# Design review: a minibinder against a DUF3846 domain-containing protein

The starting design was a 79-residue minibinder that laid a five-stranded sheet against a DUF3846 domain-containing protein from Eubacteriales.

Target sequence, possibly one domain of the protein: MKVLVVRPMEMPEVQEIDHTLSAMQELVGGTIQAVYPFDDPVALIANDEGKLLGLPWNRALTDDHGVPYDIVCGTFFVAGLKEDDFASLTEQQIEKYKDKYSNEMILSVPKQPEAHKKPMKKEKHEHER

Starting design: MSARERLERALREFARRAGVEVEVAGSYPMEDGRRVYAYEVDEYYVLITEEGRVLIADPREAEVYSLEEAERELARLAR

Folding the sequences together gives this model.
């Protein structure tokens, strides 16, 4: 089945995956959760424990106007819905959600290993009093 | 003071008390062109609309607040 995969800090990507629980779980890295944030017959499938597992922040869940109400952690994908089952996205759905998730990117800045930690002049490290 | 500026002040105060830093995580435009801004501080991810609707997320949950509620919640979480 044809789905739209959204990885943290990456542009959305169309993939063909097997219509099996194990393929979906491998893609999100664990137990799946399906949410239905859209009026279209599509589902957003994410890791059920993404926040607890500390998966990187990916995209917000938003209403039709872009107002955020939740956050998705880790890789998720969008699949179609047909007769109460997951199905391939249509080409129109692919275009719509590729545009959405290209536009609504939030960067999760990975902590770089410190080559050199440096509090510039006493200032910024610790005037927390 | 704008809603974003008020939130940023509350985030800086939280970070000061918690001994951490506020990181700008990005922004995106809503359908009407107004922006949503994202911040990362300690274990929290915080989003704000230009109108002052705030989302605070941690490892267990995410919840939407008014700006006034978010200011109080950040002060509470610092202690």
């Amino acid at each position: 089945m044809k789905v739209l995969v959204v990885r943290p800090m990456e542009m959305p990507e169309v993939q063909e995956i097997d219509h099996t629980l194990s393929a979906m779980q491998e893609l999100v890295g664990g137990t799946i959760q399906a949410v239905y944030p859209f009026d279209d017959p599509v589902a957003l499938i994410a890791n059920d424990e993404g926040k607890l597992l500390g998966l990187p922040w990916n995209r917000a869940l938003t209403d039709d106007h872009g107002v955020p109400y939740d956050i998705v952690c880790g890789t998720f994908f969008v699949a179609g819905l047909k007769e109460d089952d997951f199905a391939s996205l249509t080409e129109q759905q692919i275009e719509k959600y590729k545009d959405k998730y290209s536009n609504e990117m939030i960067l999760s800045v990975p902590k770089q290993p410190e080559a050199h930690k440096k509090p510039m002049k006493k200032e910024k490290h610790e005037h927390e009093r | 003071m704008s809603a974003r500026e008020r939130l940023e002040r509350a985030l800086r105060e939280f970070a000061r008390r918690a001994g951490v830093e506020v990181e700008v995580a990005g922004s995106y435009p809503m359908e009407d062109g107004r922006r949503v801004y994202a911040y990362e501080v300690d274990e929290y991810y915080v989003l704000i609309t230009e109108e002052g609707r705030v989302l605070i997320a941690d490892p267990r949950e995410a919840e939407v607040y008014s700006l006034e509620e978010a200011e109080r919640e950040l002060a509470r979480l610092a202690r």

The binder's first strand made a backbone hydrogen bond from A25 to target L107 and rested Y28 on target E104 and I106. Binder Y45 and A57 met target W57 and I71, while binder M30, E31, V36, L47, L55, A62 and V64 lined the target's loop and strand from H65 to D70.

All structures and binding outcomes here were computed, and only experiments could confirm them. Each trial altered the parent, meaning the best binder up to that point, and was judged against it.

## Trial 1: L to F at position 47

Introducing L to F at position 47 brought a decline in predicted binding. On the third strand, leucine had rested against target P68; phenylalanine also reached target W57 and A60, and the binder shifted. The ring may have gained those contacts at the expense of the overall fit.

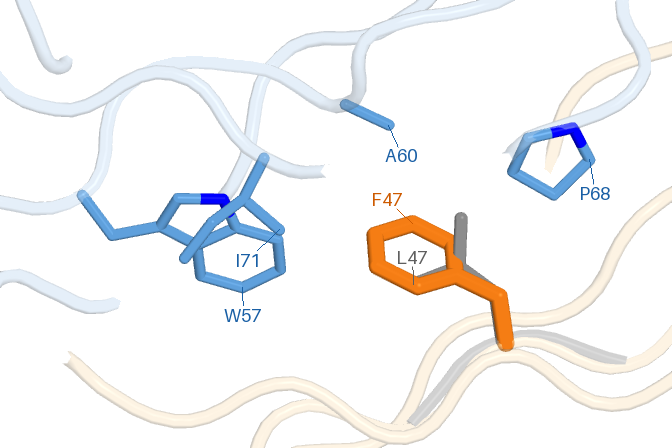
L to F at position 47 near target W57, A60, P68 and I71, with the parent laid onto the new pose, the old side chain gray, the new one orange and target residues blue. Only one of the repeated predictions is pictured each time, with dashes for its possible hydrogen bonds; the description keeps to bonds found in a majority of the models.

## Trial 2: V to R at position 36 and L to Y at position 55

In predicted binding, the variant with V to R at position 36 and L to Y at position 55 was severely impaired. Binder V36, on the second strand, had met target P68, and binder L55, on the fourth, target Y69 and D70. The variant could not be placed reliably. Either larger side chain might have crowded this stretch.

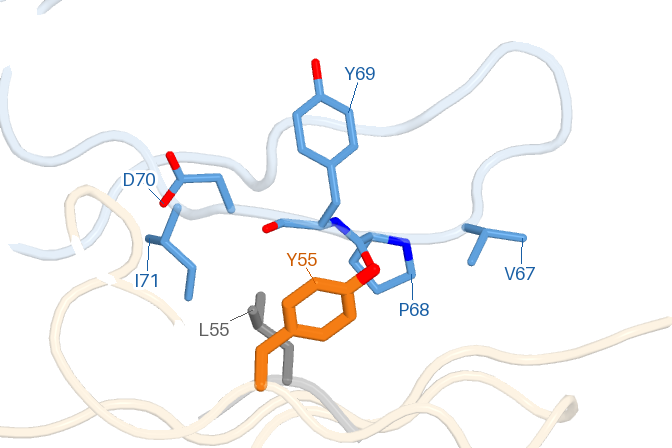
L to Y at position 55, laid onto the parent's pose beside target V67 through I71.

## Trial 3: M to R at position 30

Per the model, M to R at position 30 probably enhanced recognition of the target. The first-strand methionine had lain against target G66 and V67, whereas arginine hydrogen-bonded to the backbone of target H65 and G66. A long hydrogen-bond donor plausibly suited the loop's carbonyls. Binder L47 also gained contact with target I71, while binder Y28 lost its bond to target G66. This variant became the parent.

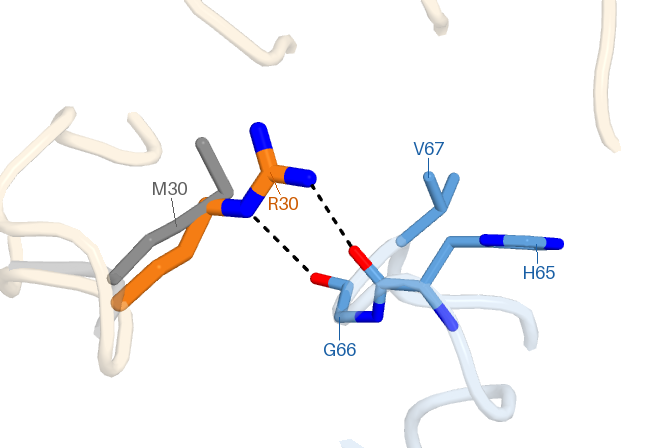
M to R at position 30 beside target H65, G66 and V67, with the earlier binder laid onto the new pose.

## Trial 4: D to Q at position 58 and R to I at position 60

With D to Q at position 58 and R to I at position 60, the binder was predicted to hold the target much less firmly. Position 58, on the fourth strand, only grazed the target before and after. In the following loop, R60 had lacked a steady partner, and isoleucine found target P119. The binder moved, its A57 gaining contact with target W57 and its R30 losing the bond to target G66. That movement may have been costly, but neither substitution could be blamed alone.

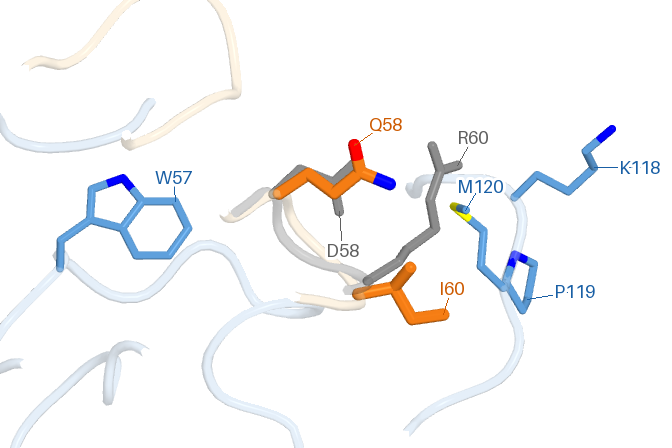
D to Q at position 58 and R to I at position 60 near target W57, P119 and M120, with the parent laid onto the new pose.

## Trial 5: Y to K at position 28

Relative to the parent, Y to K at position 28 was likely very detrimental to modelled binding. Tyrosine had covered target E104 and I106, and the lysine variant had no dependable placement. Possible attraction to the target's glutamate apparently could not replace a broad ring.

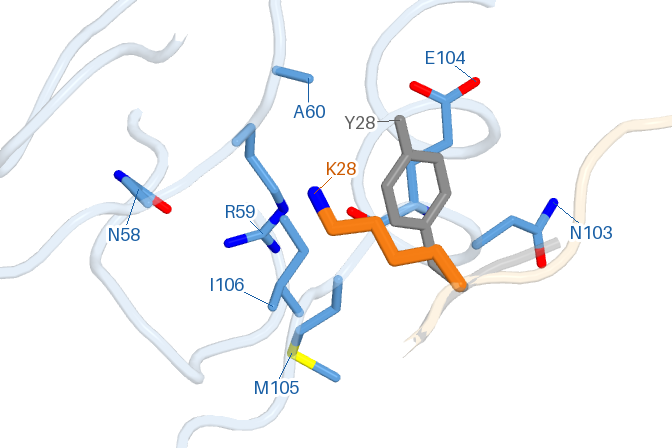
Y to K at position 28, laid onto the parent's pose near target N103 through I106.

## Trial 6: V to I at position 36 and L to Y at position 47

Introducing V to I at position 36 and L to Y at position 47 produced a steep decline in predicted binding. Both original residues had touched target P68, with binder L47 also reaching target W57 and I71. No trustworthy arrangement emerged. Added bulk around the proline was a possible cause, though the two effects were not separated.

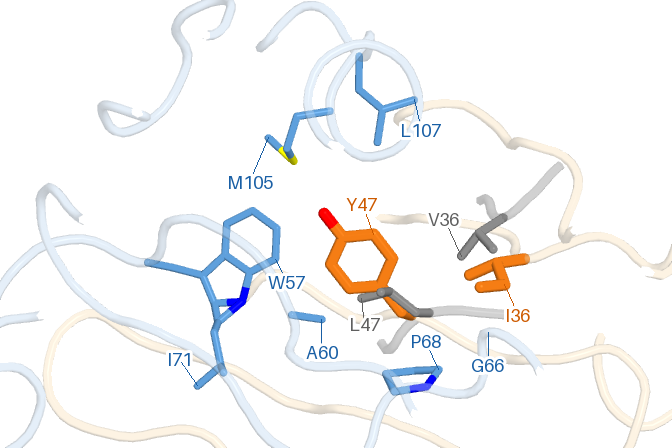
V to I at position 36 and L to Y at position 47, with target W57, P68 and I71.

## Trial 7: Y to L at position 28 and L to W at position 47

Binding-wise, the variant with Y to L at position 28 and L to W at position 47 was computed to be greatly impaired. It removed a ring from target E104 and I106 and put a large one where leucine had met target W57, P68 and I71. Its placement was too uncertain to show which mattered more.

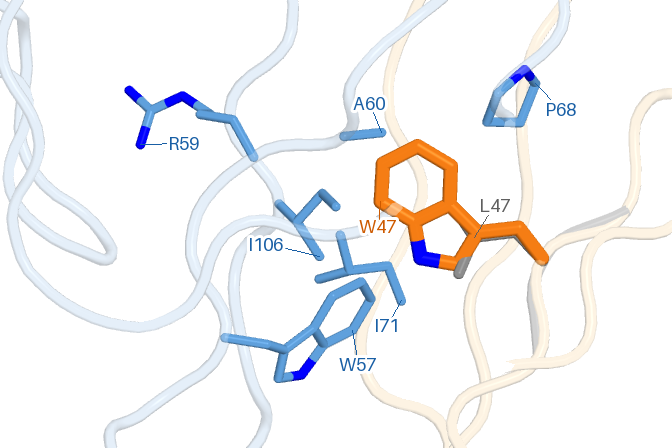
L to W at position 47, laid onto the parent's pose near target W57, P68 and I71.

## Trial 8: A to L at position 38

Per the model, A to L at position 38 probably impaired recognition severely. The second-strand alanine had sat against target W57, and with leucine no convincing complex formed. The space beside the target's indole may have admitted little more than a methyl group.

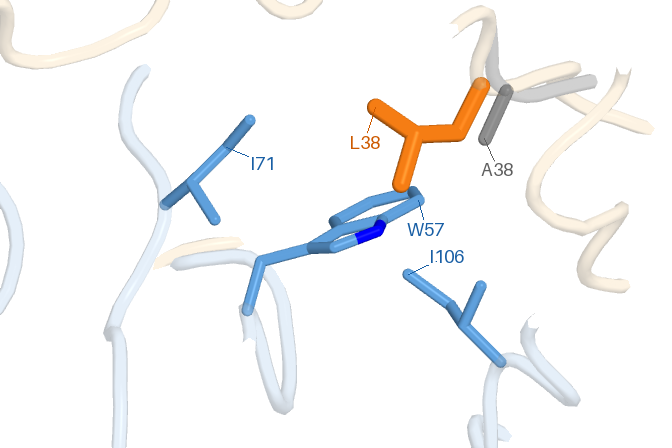
A to L at position 38, laid onto the parent's pose near target W57, I71 and I106.

## Trial 9: L to Y at position 55

With L to Y at position 55 alone, the binder was expected to hold the target far less firmly. In this parent, leucine had spanned target P68, Y69, D70 and I71; tyrosine left the binding mode unresolved. Its longer, rigid ring probably fitted that surface poorly, which could also have accounted for trial 2, without clearing R36.

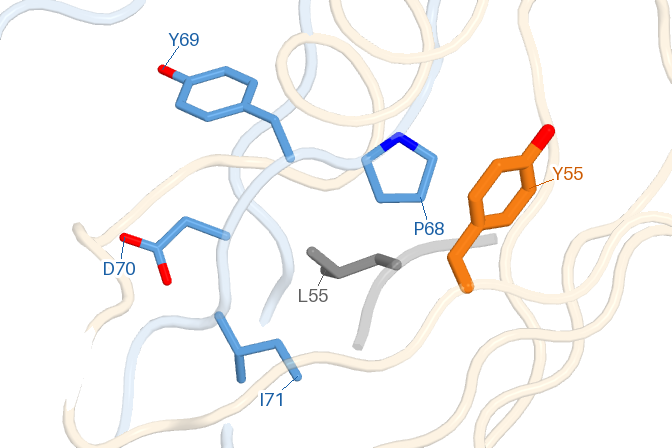
L to Y at position 55, laid onto the parent's pose beside target P68 through I71.

## Trial 10: R to N at position 30

R to N at position 30 was likely detrimental to predicted binding, relative to the parent. Arginine's bonds to the backbone of target H65 and G66 gave way to a glancing contact with G66, and the binder repositioned. Asparagine, although also a donor, seemed too short to reach.

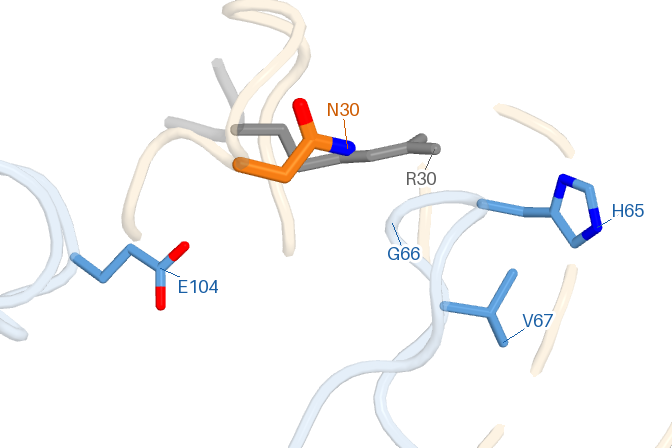
R to N at position 30, with target H65, G66 and V67.

## Trial 11: Y to E at position 28 and R to Q at position 30

Introducing Y to E at position 28 and R to Q at position 30 gave a large drop in computed binding. The ring on target E104 and I106 and the arginine bonded to target H65 and G66 were both gone, and no reliable pose remained. Repulsion between binder E28 and target E104 may have contributed.

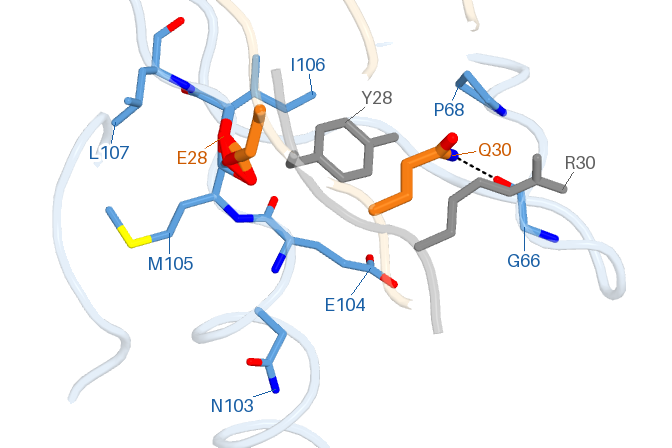
Y to E at position 28 and R to Q at position 30, with target G66, E104 and I106.

## Trial 12: Y to W at position 28

In predicted binding, the variant with Y to W at position 28 was improved. Tryptophan kept the contacts with target E104 and I106, and its broader face presumably covered them better. As the binder resettled, its E23 met target V109, its T49 met target V67, and its R30 traded the bond to target G66 for packing. Binder L47 lost target I71. W28 was carried forward with R30.

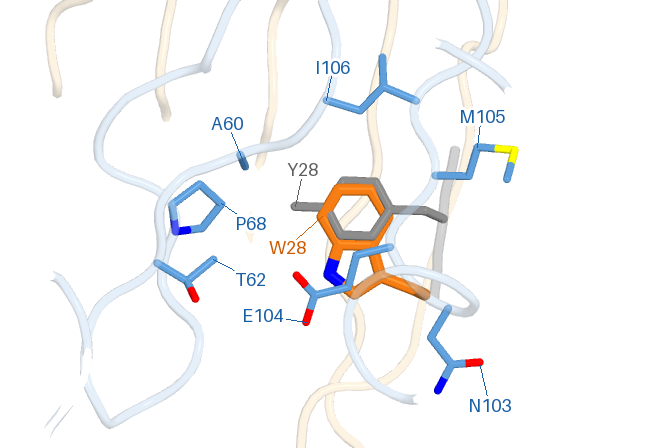
Y to W at position 28, with target A60 and N103 through I106.

## Trial 13: L to A at position 47

Per the model, L to A at position 47 probably weakened recognition greatly. Alanine scarcely reached target P68, on which leucine had rested, and the pose changed. New contacts with target W57, A60 and S108 came with losses: binder E23 left target V109, binder W28 left target I106, and binder L55 left target I71. Since the aromatic variants had also fared poorly, leucine's intermediate size appeared to seat the sheet best.

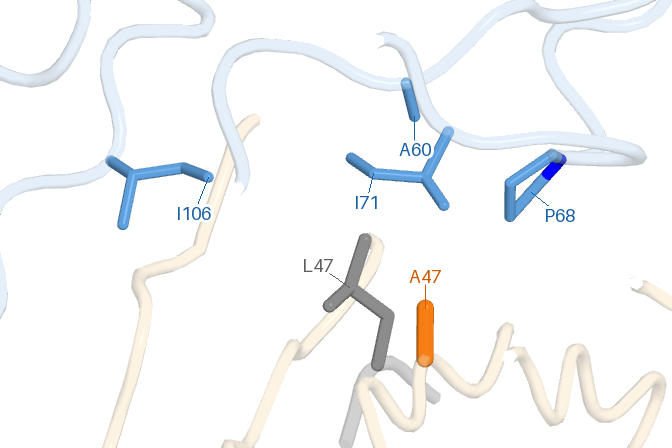
L to A at position 47, with target A60, P68, I71 and I106.

## Trial 14: Y to A at position 45 and D to S at position 58

With Y to A at position 45 and D to S at position 58, the binder was predicted to hold the target more firmly. On the third strand, alanine kept contact with target W57 but gave up tyrosine's packing on target I106 and hydrogen bonds to target L107 and S108. Serine, like aspartate, only brushed target K51 and W57. Meanwhile binder W28 gained target M105, and binder E40 bonded to target S108. Removing the ring may have let neighbours settle, but neither substitution was tested alone. Both entered the parent.

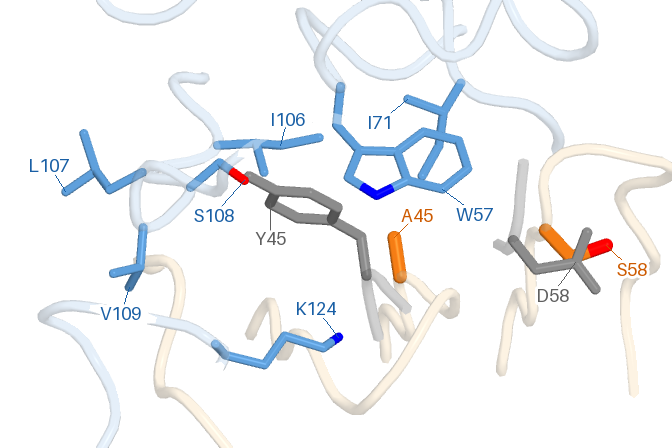
Y to A at position 45 and D to S at position 58, with target W57, I106, L107 and S108.

## Trial 15: V to E at position 64

V to E at position 64 was likely neutral for modelled binding. Both side chains leaned on target Y69 from the fifth strand, glutamate perhaps using its methylene groups in place of valine's branches. The parent kept valine.

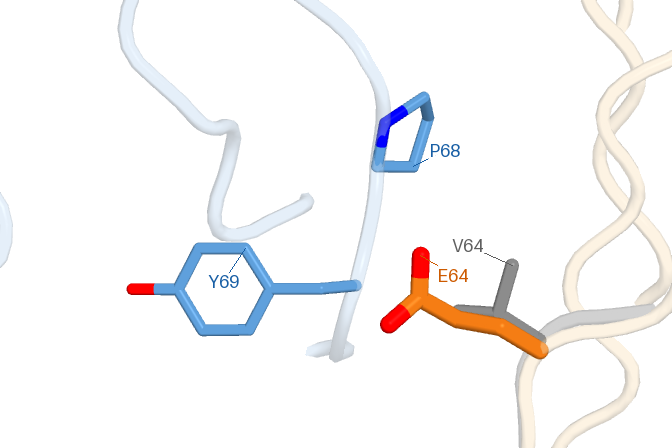
V to E at position 64, with target P68 and Y69.

## Trial 16: D to N at position 42 and Y to S at position 44

Introducing D to N at position 42 and Y to S at position 44 lowered predicted binding. Loop position 42 lost a faint contact with target K111, while third-strand position 44 still only skimmed target W57. Binder E23 also came off target V109. These small changes did not clearly explain the decline.

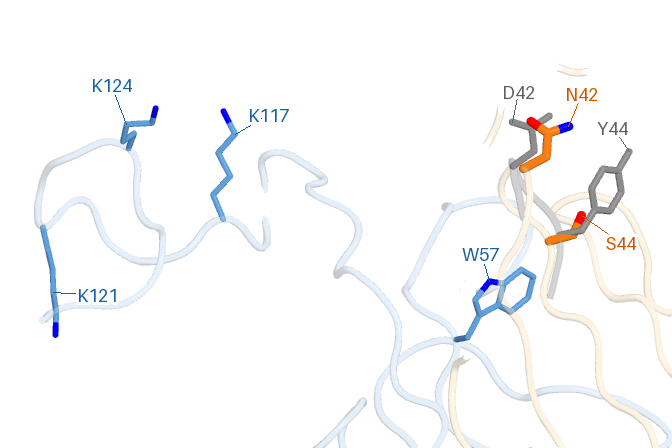
D to N at position 42 and Y to S at position 44, with target W57, K117, K121 and K124.

## Trial 17: E to V at position 23

Binding-wise, the variant with E to V at position 23 was predicted to be essentially unchanged. Either first-strand residue lay against target V109, suggesting that this contact did not depend on charge. Glutamate stayed.

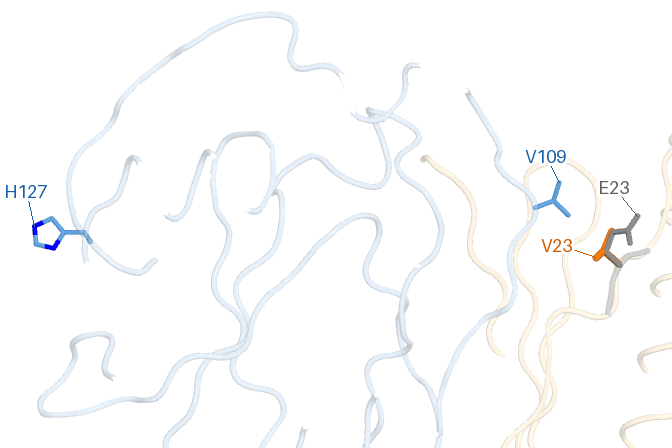
E to V at position 23, with target V109 and H127.

## The final design

The best design came from trial 14: MSARERLERALREFARRAGVEVEVAGSWPREDGRRVYAYEVDEYAVLITEEGRVLIASPREAEVYSLEEAERELARLAR

It carried Y to W at position 28, M to R at position 30, Y to A at position 45 and D to S at position 58. Its predicted binding was far better than the starting design's, and its interface was modelled with confidence.

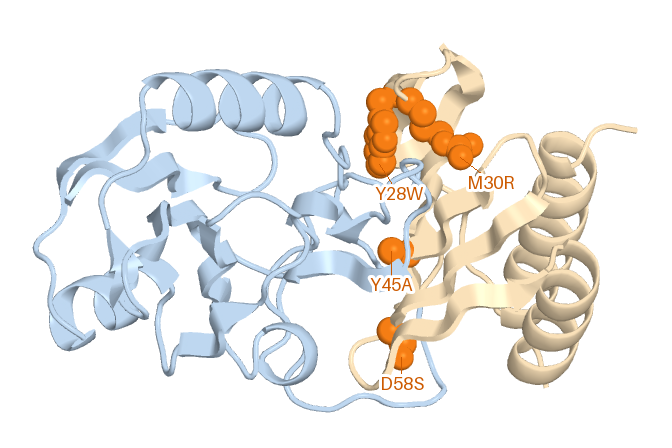
The whole final complex, with the target pale blue, the binder pale orange and side chains that differ from the start as orange spheres.

## What this target wants from a binder

The predictions favored a large aromatic at binder position 28, with tryptophan covering target N103 through I106, and a long donor, arginine, at position 30 for the backbone of target H65. They favored leucines at binder positions 47 and 55 against target P68 through I71, and alanine at position 38 beside target W57. Alanine at position 45 and serine at position 58 were supported only as a pair. The backbone bond from binder A25 to target L107 was present in both the starting and final designs, as was binder V36 on target P68.

The predictions argued against added bulk at binder positions 38, 47 and 55, shrinking position 47, losing the ring at position 28 and shortening position 30. Paired substitutions at positions 42 and 44, or 58 and 60, were also costly despite little direct contact. Positions 23 and 64 each tolerated an exchange between valine and glutamate, making them the likeliest places to adjust charge.